# Mutational analysis of a minibinder against a Mesorhizobium ROK family protein

Target, a ROK family protein from a Mesorhizobium species: MNGVAREANHFFYVFVGEGVGGGIVMKGEPYRGNSGNAGEFGHLLVDPEGPPCYCGNRGCLGQYLSLSSLRRFQATCPGTTAESTEEEWLNGAARALSLALVTIENLLDPEMIVLGGAAPRQLLARLYDHVGELRPSVRLGRQKRLILSDLGERSASLGASALPIIAVTSPF

Starting binder, 64 residues: DDRDRRVLVFDLAKYVPAHDPFRLAILREIFAFIVDLRAKKKGKRVKARPSPDGKILELTIERR

A model of the two together, with the target as the first chain:
Amino acid sequence: MNGVAREANHFFYVFVGEGVGGGIVMKGEPYRGNSGNAGEFGHLLVDPEGPPCYCGNRGCLGQYLSLSSLRRFQATCPGTTAESTEEEWLNGAARALSLALVTIENLLDPEMIVLGGAAPRQLLARLYDHVGELRPSVRLGRQKRLILSDLGERSASLGASALPIIAVTSPF
Amino acid sequence: DDRDRRVLVFDLAKYVPAHDPFRLAILREIFAFIVDLRAKKKGKRVKARPSPDGKILELTIERR
């Protein structure tokens, strides 16, 4: 391939914002799951001895990767510069994310995994860089691709206009 | 210049319960990513305009 991503038919989307979530796309459409809850990526358990989560478990990915977790991390490091504290958080967040991505690769066999969400674009780019090369999965010899979404937090925020509800067939 | 534009409108609530604004935000990003990727292949760009309640997503596809 010329480095251009596929038609976006089979992929996983990682959403980083105040919380962490995900979405499964199959044949160009979001997969709902039975209750509309497929892709609860932020509640993957990456450390059984990790921080408590409101879901009742410990060590949910979202406790390492969310903007709320960054703020908690910053609040516990008085006297440290904001830049150095963010860098330390990024190392931990990227480690947790790398573990979760291996699970996604092995469960879903996606064409790509997309990193995006409402978090600042610069933070997502640094997180992407800290993850670097994906961990091995059962698909040895296949190119695994983590892709940073070009859409920024601004395009993901609430829009300026209320439009009439119009159901239009997607050009997928 | 609406004649040089294509507008796609998605009812996101049909994929998730309408009271789940977090899942709606994820769906907005997913559809925007898909449309943007396909539009870029044709040399076009995409602007996203979600409704205030997040249930409707308008994607405008336009020339550079």
């Amino acid at each position: 391939m010329n480095g251009v991503a596929r038609e976006a038919n089979h992929f996983f989307y990682v959403f980083v914002g105040e919380g962490v979530g995900g979405g499964i796309v199959m044949k160009g459409e979001p997969y709902r799951g039975n209750s509309g809850n497929a892709g609860e990526f932020g509640h993957l358990l990456v450390d059984p001895e990790g921080p408590p989560c409101y879901c009742g478990n410990r060590g949910c990915l979202g406790q390492y990767l969310s903007l709320s977790s960054l703020r908690r991390f910053q609040a516990t490091c008085p006297g440290t510069t904001a830049e150095s504290t963010e860098e330390e958080w990024l190392n931990g967040a990227a480690r947790a994310l790398s573990l979760a991505l291996v699970t996604i690769e092995n469960l879903l066999d996606p064409e790509m995994i997309v990193l995006g969400g409402a978090a600042p674009r610069q933070l997502l780019a640094r997180l992407y860089d800290h993850v670097g090369e994906l961990r091995p999965s059962v698909r040895l010899g296949r190119q695994k691709r983590l892709i940073l979404s070009d859409l920024g937090e601004r395009s993901a925020s609430l829009g300026a206009s209320a439009l009439p509800i119009i159901a239009v067939t997607s050009p997928f | 210049d609406d004649r040089d534009r294509r507008v796609l409108v998605f009812d996101l609530a049909k994929y998730v319960p309408a009271h789940d604004p977090f899942r709606l935000a994820i769906l907005r990003e997913i559809f925007a990513f898909i449309v943007d990727l396909r539009a870029k292949k044709k040399g076009k760009r995409v602007k996203a305009r979600p409704s205030p309640d997040g249930k409707i997503l308008e994607l405008t596809i336009e020339r550079r």

The site centred on a largely nonpolar surface formed by target strand residues F11, Y13, F15, V20 to G23, M112 and V114, bordered by loops carrying E7, P30, D150 and L151. The binder laid its helix across this surface, with a loop and strands at the margins. All structures and binding outcomes here were computed by a structure prediction model, and none was measured in an assay. Each mutant was made from, and compared with, the best design at that point, termed the template.

## The helix and the target's strands

V9L/P17L/I30H was predicted to be a far worse binder. In the template, binder V9 lay against target I166, P17 grazed target S35, and I30 rested on target Y13 and G23. The mutant could not be placed reliably, so its contacts were unknown. A polar histidine may have suited the nonpolar surroundings of position 30 poorly, although either leucine could have contributed.

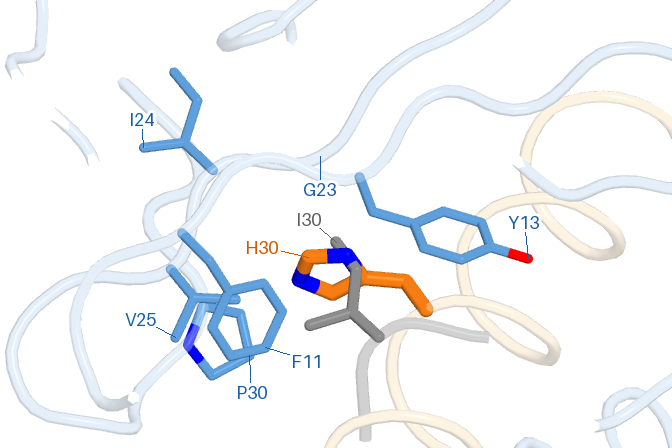
Binder I30H near target Y13, G23 and P30, with the old side chain gray, the new one orange and target residues blue. Only one of the repeated predictions is pictured each time, with dashes for its possible hydrogen bonds; only those that persist from model to model count as bonds in the text.

I would call V16Y/I30L/A32K a heavy loss for predicted binding. Binder V16 and A32 had only brushed target G36 and L151, respectively, and the mutant again lacked a dependable pose. Leucine preserved the greasiness of I30 but moved its branch point, so shape may have mattered there as well as polarity. The added bulk at 16 and charge at 32 were also possible causes.

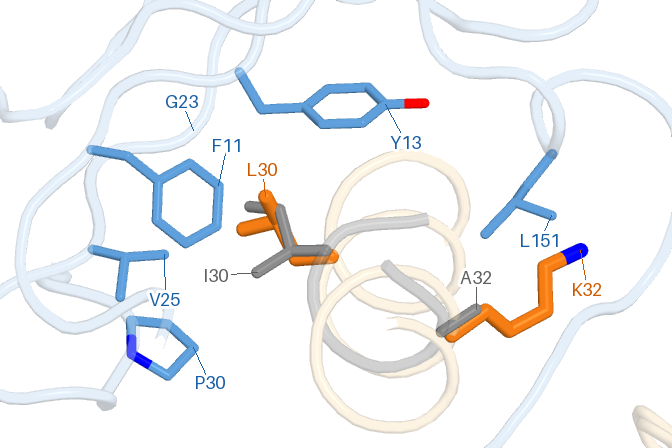
Binder I30L and A32K, with target Y13, G23 and L151.

For F10Y/R28K/F33Y/P52F, computed affinity fell below that of the template. Binder F33 had sat against target F11, M112 and V114. In a shifted pose, Y33 kept F11 and V114 but exchanged M112 for target Y13, S149 and L151, while binder R38 lost its hydrogen bonds. The other mutated positions made little or no contact, suggesting that the new hydroxyl fitted this nonpolar patch poorly.

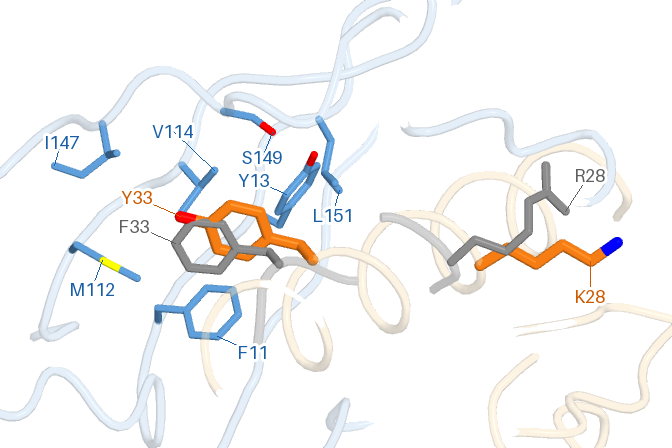
Binder F33Y and R28K, with target F11, Y13, M112, V114 and L151.

## The ends and edge of the helix

R38M/S51T appeared to impair binding in the model. Binder R38 had hydrogen-bonded to target N9 and the backbone of E7, and had leaned on target F172. Methionine, unable to donate such bonds, lay against target V4 instead, and the pose moved. Position 51 made no lasting contact in either form, so the loss of arginine was the likelier cause.

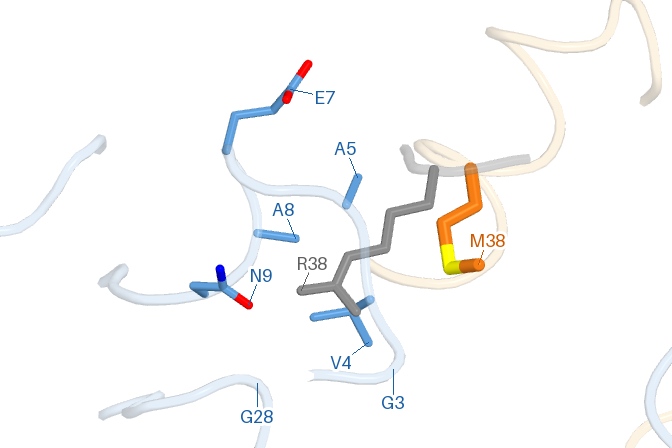
Binder R38M beside target V4, E7 and N9.

F10Y/F22M/F31L was expected to be detrimental to binding. Binder F22 had covered target F15, G19, V20 and G21, whereas M22 no longer reached G21. Glycines leave the backbone exposed, and a flat ring may cover it better than a flexible chain does. Binder L31 still met target P30 and Y10 stayed clear of the target, but the pose shifted and binder Y15 left P30.

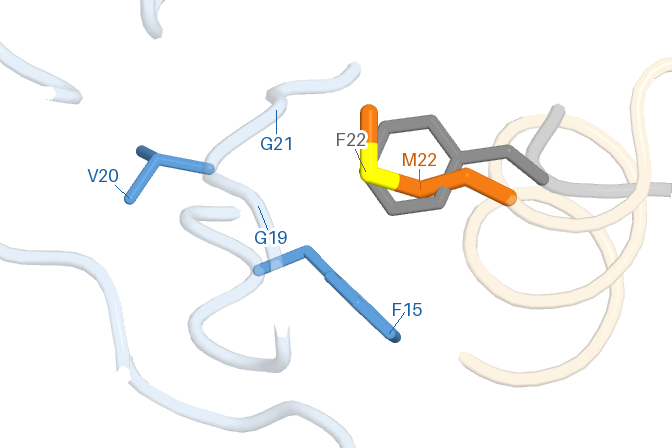
Binder F22M over target F15, G19, V20 and G21.

K40E/K41L gave what was, by prediction, a worse binder. Binder K40 and K41 had formed salt bridges with target D150 and E7, respectively. After mutation the pose changed, E40 brought a like charge near D150, and L41 lay along target R6. This acidic rim apparently preferred positive partners, although the two mutations were not separated.

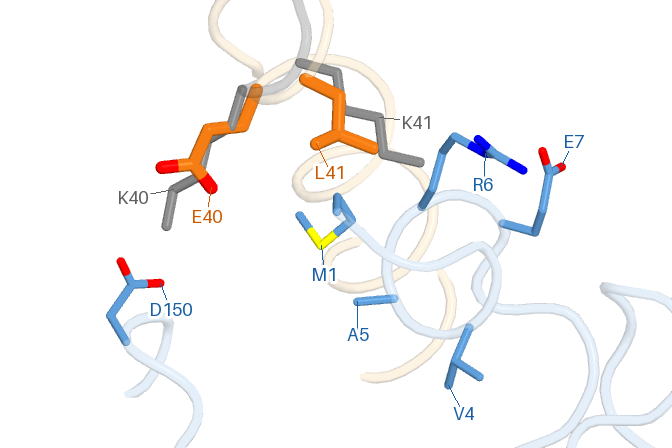
Binder K41L and K40E, with target R6, E7 and D150.

I would count F31L/I56T as a loss for modelled binding. Binder position 31 touched target P30 before and after, and position 56 had no persistent target contact, so the contacts did not explain the result. Aromatic rings stack well on proline, which may have favored F31, but threonine could also have disturbed the binder's own strand.

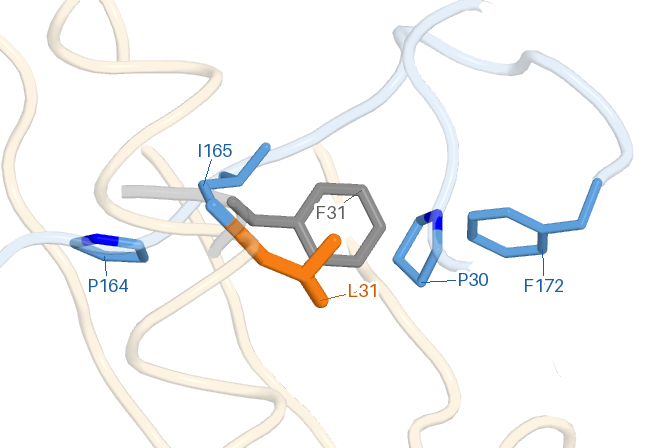
Binder F31L beside target P30.

With R23K/A32L, predicted affinity rose, and this mutant became the template. Binder R23 had hydrogen-bonded to the backbone of target G22 and A38. In an adjusted pose, K23 bonded instead to target N37 and the G36 backbone and formed a salt bridge with target E40. Binder L32 packed against target L151, which alanine had scarcely reached. Either the charge pairing or the fuller nonpolar contact could have produced the gain.

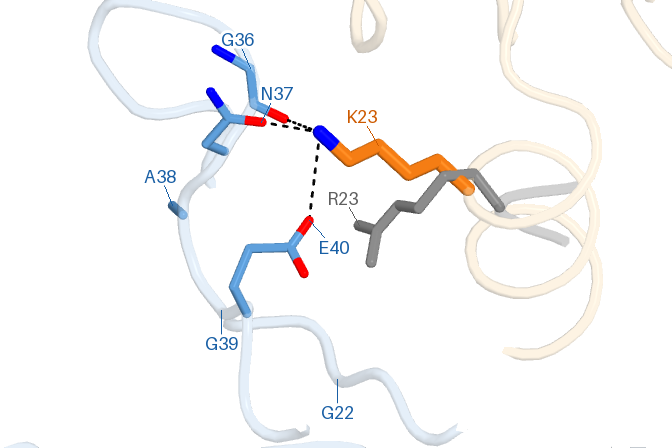
Binder R23K among target G22, G36, N37, A38 and E40.

## The middle of the helix and the adjoining strand

Y15F/F33R/I34F/A48L appeared to impair predicted binding severely. In the template, binder Y15 contacted target P30, I34 contacted target A8 and F11, and A48 contacted target L158. No trustworthy pose emerged for the mutant. Arginine at 33 would have put a charge among target F11, M112 and V114, a plausible cause, though the larger residues at 34 and 48 might also have crowded the interface.

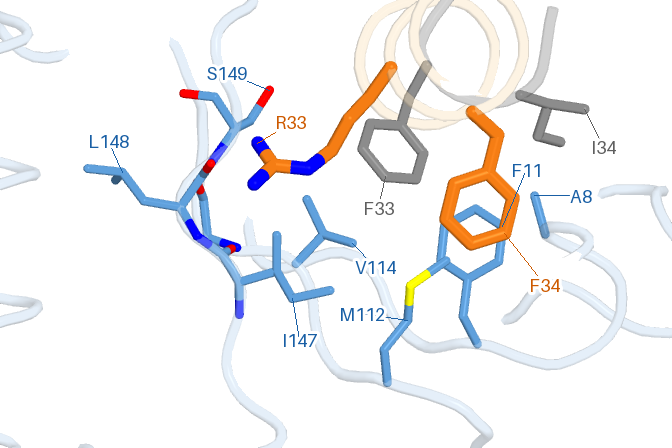
Binder F33R and I34F, laid onto the template's pose, near target A8, F11, M112 and V114.

E29A/F33H/K40F was likely, on the prediction, to weaken binding. Binder A29 still touched target Y13 and F15 but lacked the glutamate's hydrogen bond to Y13. Binder H33 traded target M112 for Y13, and F40 offered nothing in place of the salt bridge to target D150. The pose moved as well. Every replacement tried at 33 had been more polar than phenylalanine, though none was tested alone.

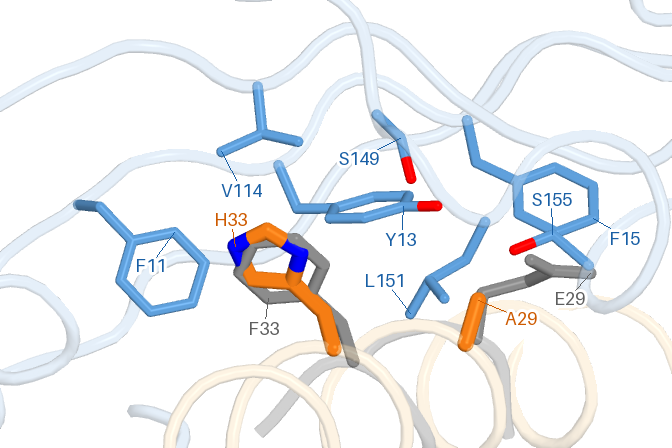
Binder F33H and E29A, with target F11, Y13, F15 and V114.

P17L/I30L/V46W was computed to be a far worse binder. Binder L17 loosened the contact that proline had made with target S35 and G36. Binder L30 added target F11, V25 and P30 to its neighbours, and W46 engaged target L151 and R154, where valine had merely grazed R154. However, the pose shifted, binder F31 and L32 left target P30 and L151, and binder R38 lost its bond to the target E7 backbone. The new contacts may therefore have come at the expense of the helix's seating.

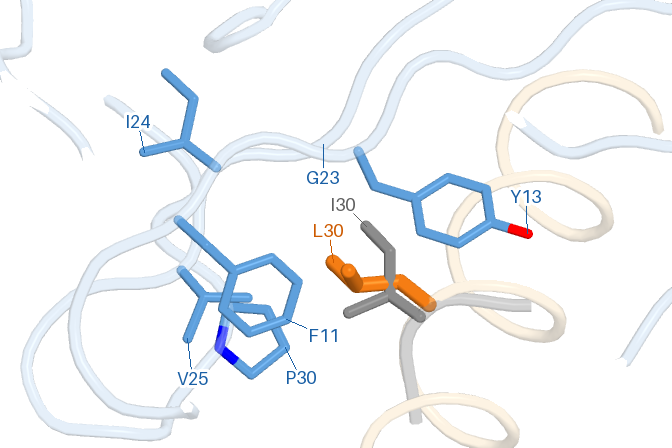
Binder I30L among target F11, Y13, G23, V25 and P30.

I would judge V7A/A25G/E29Q/V46L a large loss for predicted binding. Binder Q29 retained the hydrogen bond to target Y13, but G25 no longer reached target F15, L46 lost touch with target R154, and binder L32 left target L151 as the pose changed. Position 7 remained away from the target. Glycine may have destabilized the helix, and the charge of E29 may have mattered beyond its hydrogen bond.

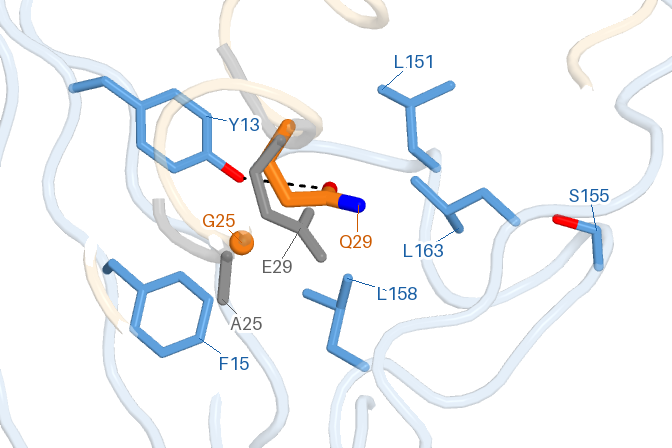
Binder E29Q and A25G, with target Y13, F15 and L151.

## The loop and the adjacent turns of the helix

For K14R/F31L, modelled affinity decreased. Binder position 14 only skimmed target R32 with either residue, and L31 kept the contact with target P30. The contacts offered no explanation, but F31L had now recurred in weaker mutants with different partners, consistent with a preference for the ring.

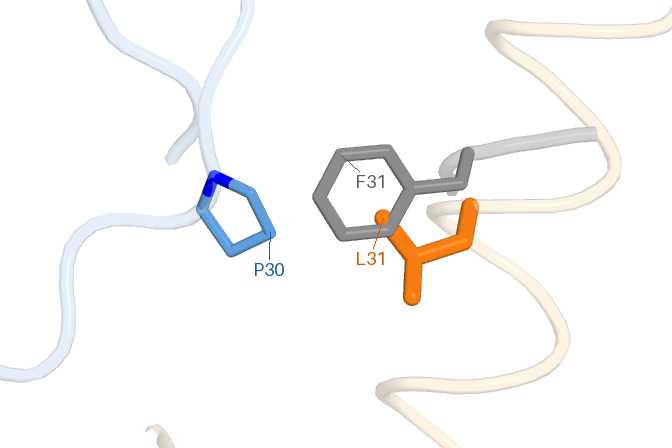
Binder F31L next to target P30.

F22N/A25E/I26L appeared to damage binding badly in the model. The small, polar binder N22 abandoned the patch from target F15 to G21 that phenylalanine had covered. Binder E25 remained against target F15, now placing a charge by its ring, and L26 kept F15 but traded target G21 for Y13 and G22. The pose shifted, and binder E29 lost its bond to target Y13. As with methionine, the result suggested that position 22 benefited from a broad aromatic face.

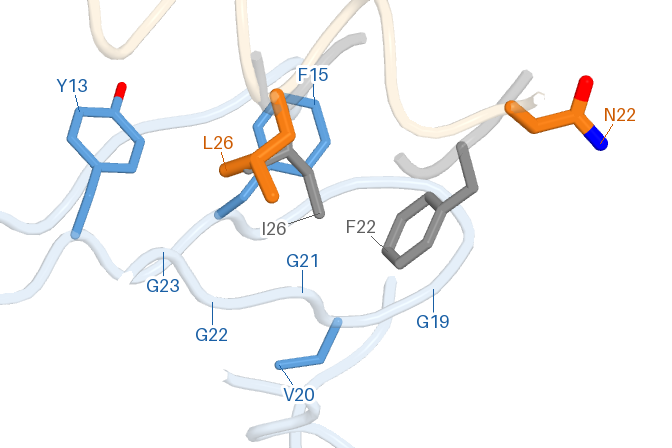
Binder I26L and F22N, with target Y13, F15 and G19 to G22.

H19D/D20N was expected to be neutral for binding, and the template was retained. Neither binder loop position held a lasting target contact before or after, which probably explained the tolerance.

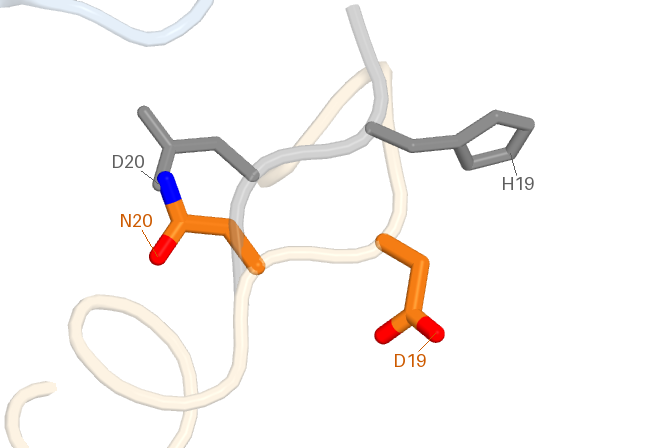
Binder H19D and D20N, with no target residue close enough to be drawn.

## The flanks of the interface

D2P/H19D/R28A/A48P was predicted to be a better binder and became the template. Binder A28 contacted target L158, which arginine had not steadily done, and P48 extended the alanine's contact with L158 to target R154. Binder E29 gained a hydrogen bond to the target G117 backbone and L32 reached target R154, while binder A25 left target F15. Positions 2 and 19 stayed off the target. Compact nonpolar residues may have let the binder settle closer to this target helix.

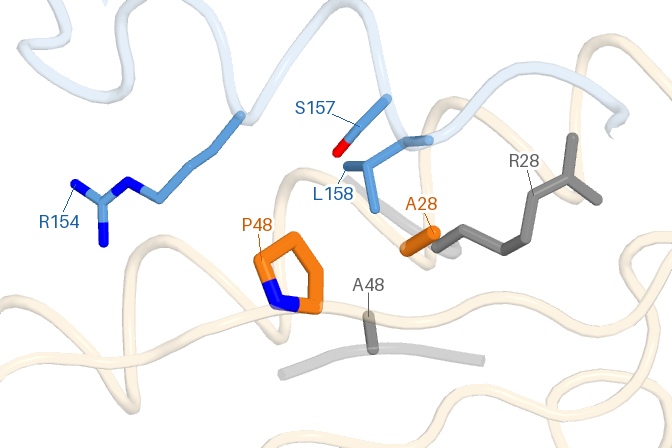
Binder A48P and R28A, with target R154 and L158.

I would call V16A/L37T/K42R a gain for predicted binding, and it became the next template. Binder T37 kept the leucine's contact with target A8, while A16 newly brushed target R32 and G36, and R42 brushed target E7. Binder Y15 gained a hydrogen bond to target E29. Against this, binder K23 lost its salt bridge to target E40, and binder D20 approached that same acid. These mixed changes did not clearly explain the gain.

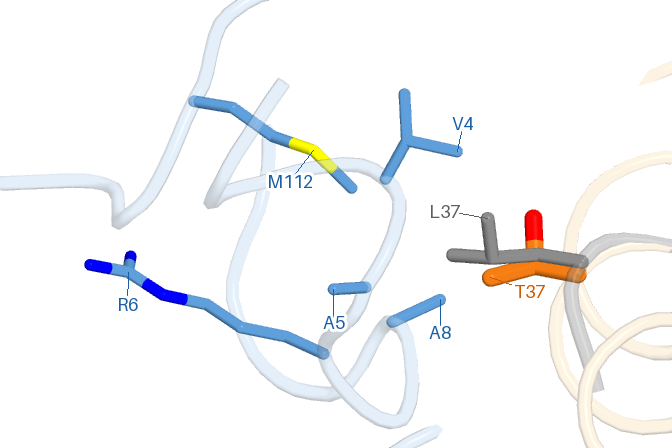
Binder L37T near target V4, A8 and M112.

When K14R/F31L was made on this template, computed affinity decreased. Binder R14 lost the backbone hydrogen bond that K14 now made to target R32, and L31 remained on target P30. Binder K23 swapped its bonds to the target G22 and A38 backbone for N37 and E40, and binder D20 moved away from target E40. Restoring that salt bridge was evidently insufficient to offset the two mutations.

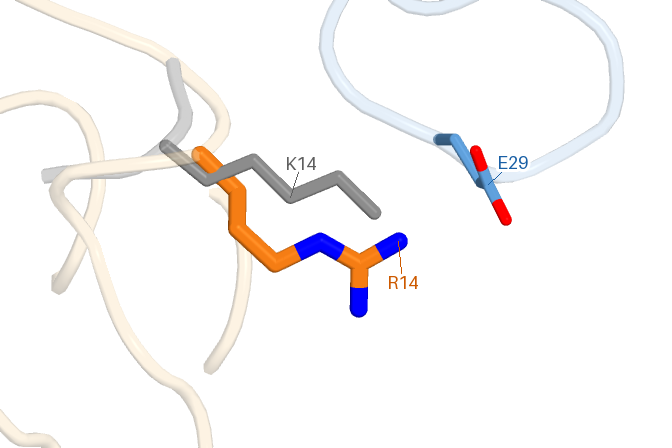
Binder K14R near target E29.

## The complex as a whole

The best design combined R23K/A32L, D2P/H19D/R28A/A48P and V16A/L37T/K42R. It was predicted to bind far better than the starting design, with a confidently modelled interface.

Final binder: DPRDRRVLVFDLAKYAPADDPFKLAILAEIFLFIVDTRAKKRGKRVKPRPSPDGKILELTIERR

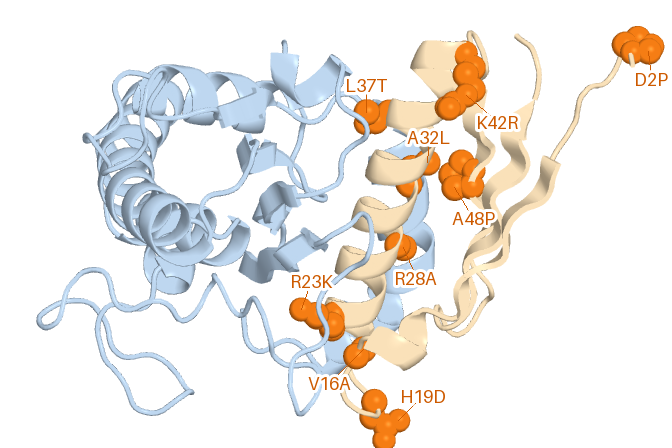
The whole final complex, with the target pale blue, the binder pale orange and side chains that differ from the start as orange spheres.

## What the target asks of a binder

Because mutations were made in groups, single-position preferences remained inferences. The predictions favored a nonpolar helix face over the target's strands, with phenylalanine at binder positions 22 and 33 and isoleucine at 26, 30 and 34. They also favored phenylalanine at 31 against target P30, and glutamate at 29, bonded to target Y13, G117 and S155. Along target L151, R154 and L158, the preferred designs carried leucine at 32 and compact alanine and proline at 28 and 48.

At the rim, the predictions favored binder R38, K40 and K41 facing target E7, N9 and D150, and a positive hydrogen-bond donor at 23 near target G22 and A38. They disfavored mutants that put polar groups at 22, 30 or 33, leucine at 17, 30 or 31, or glycine at 25, as well as those that removed or reversed the rim's positive charges.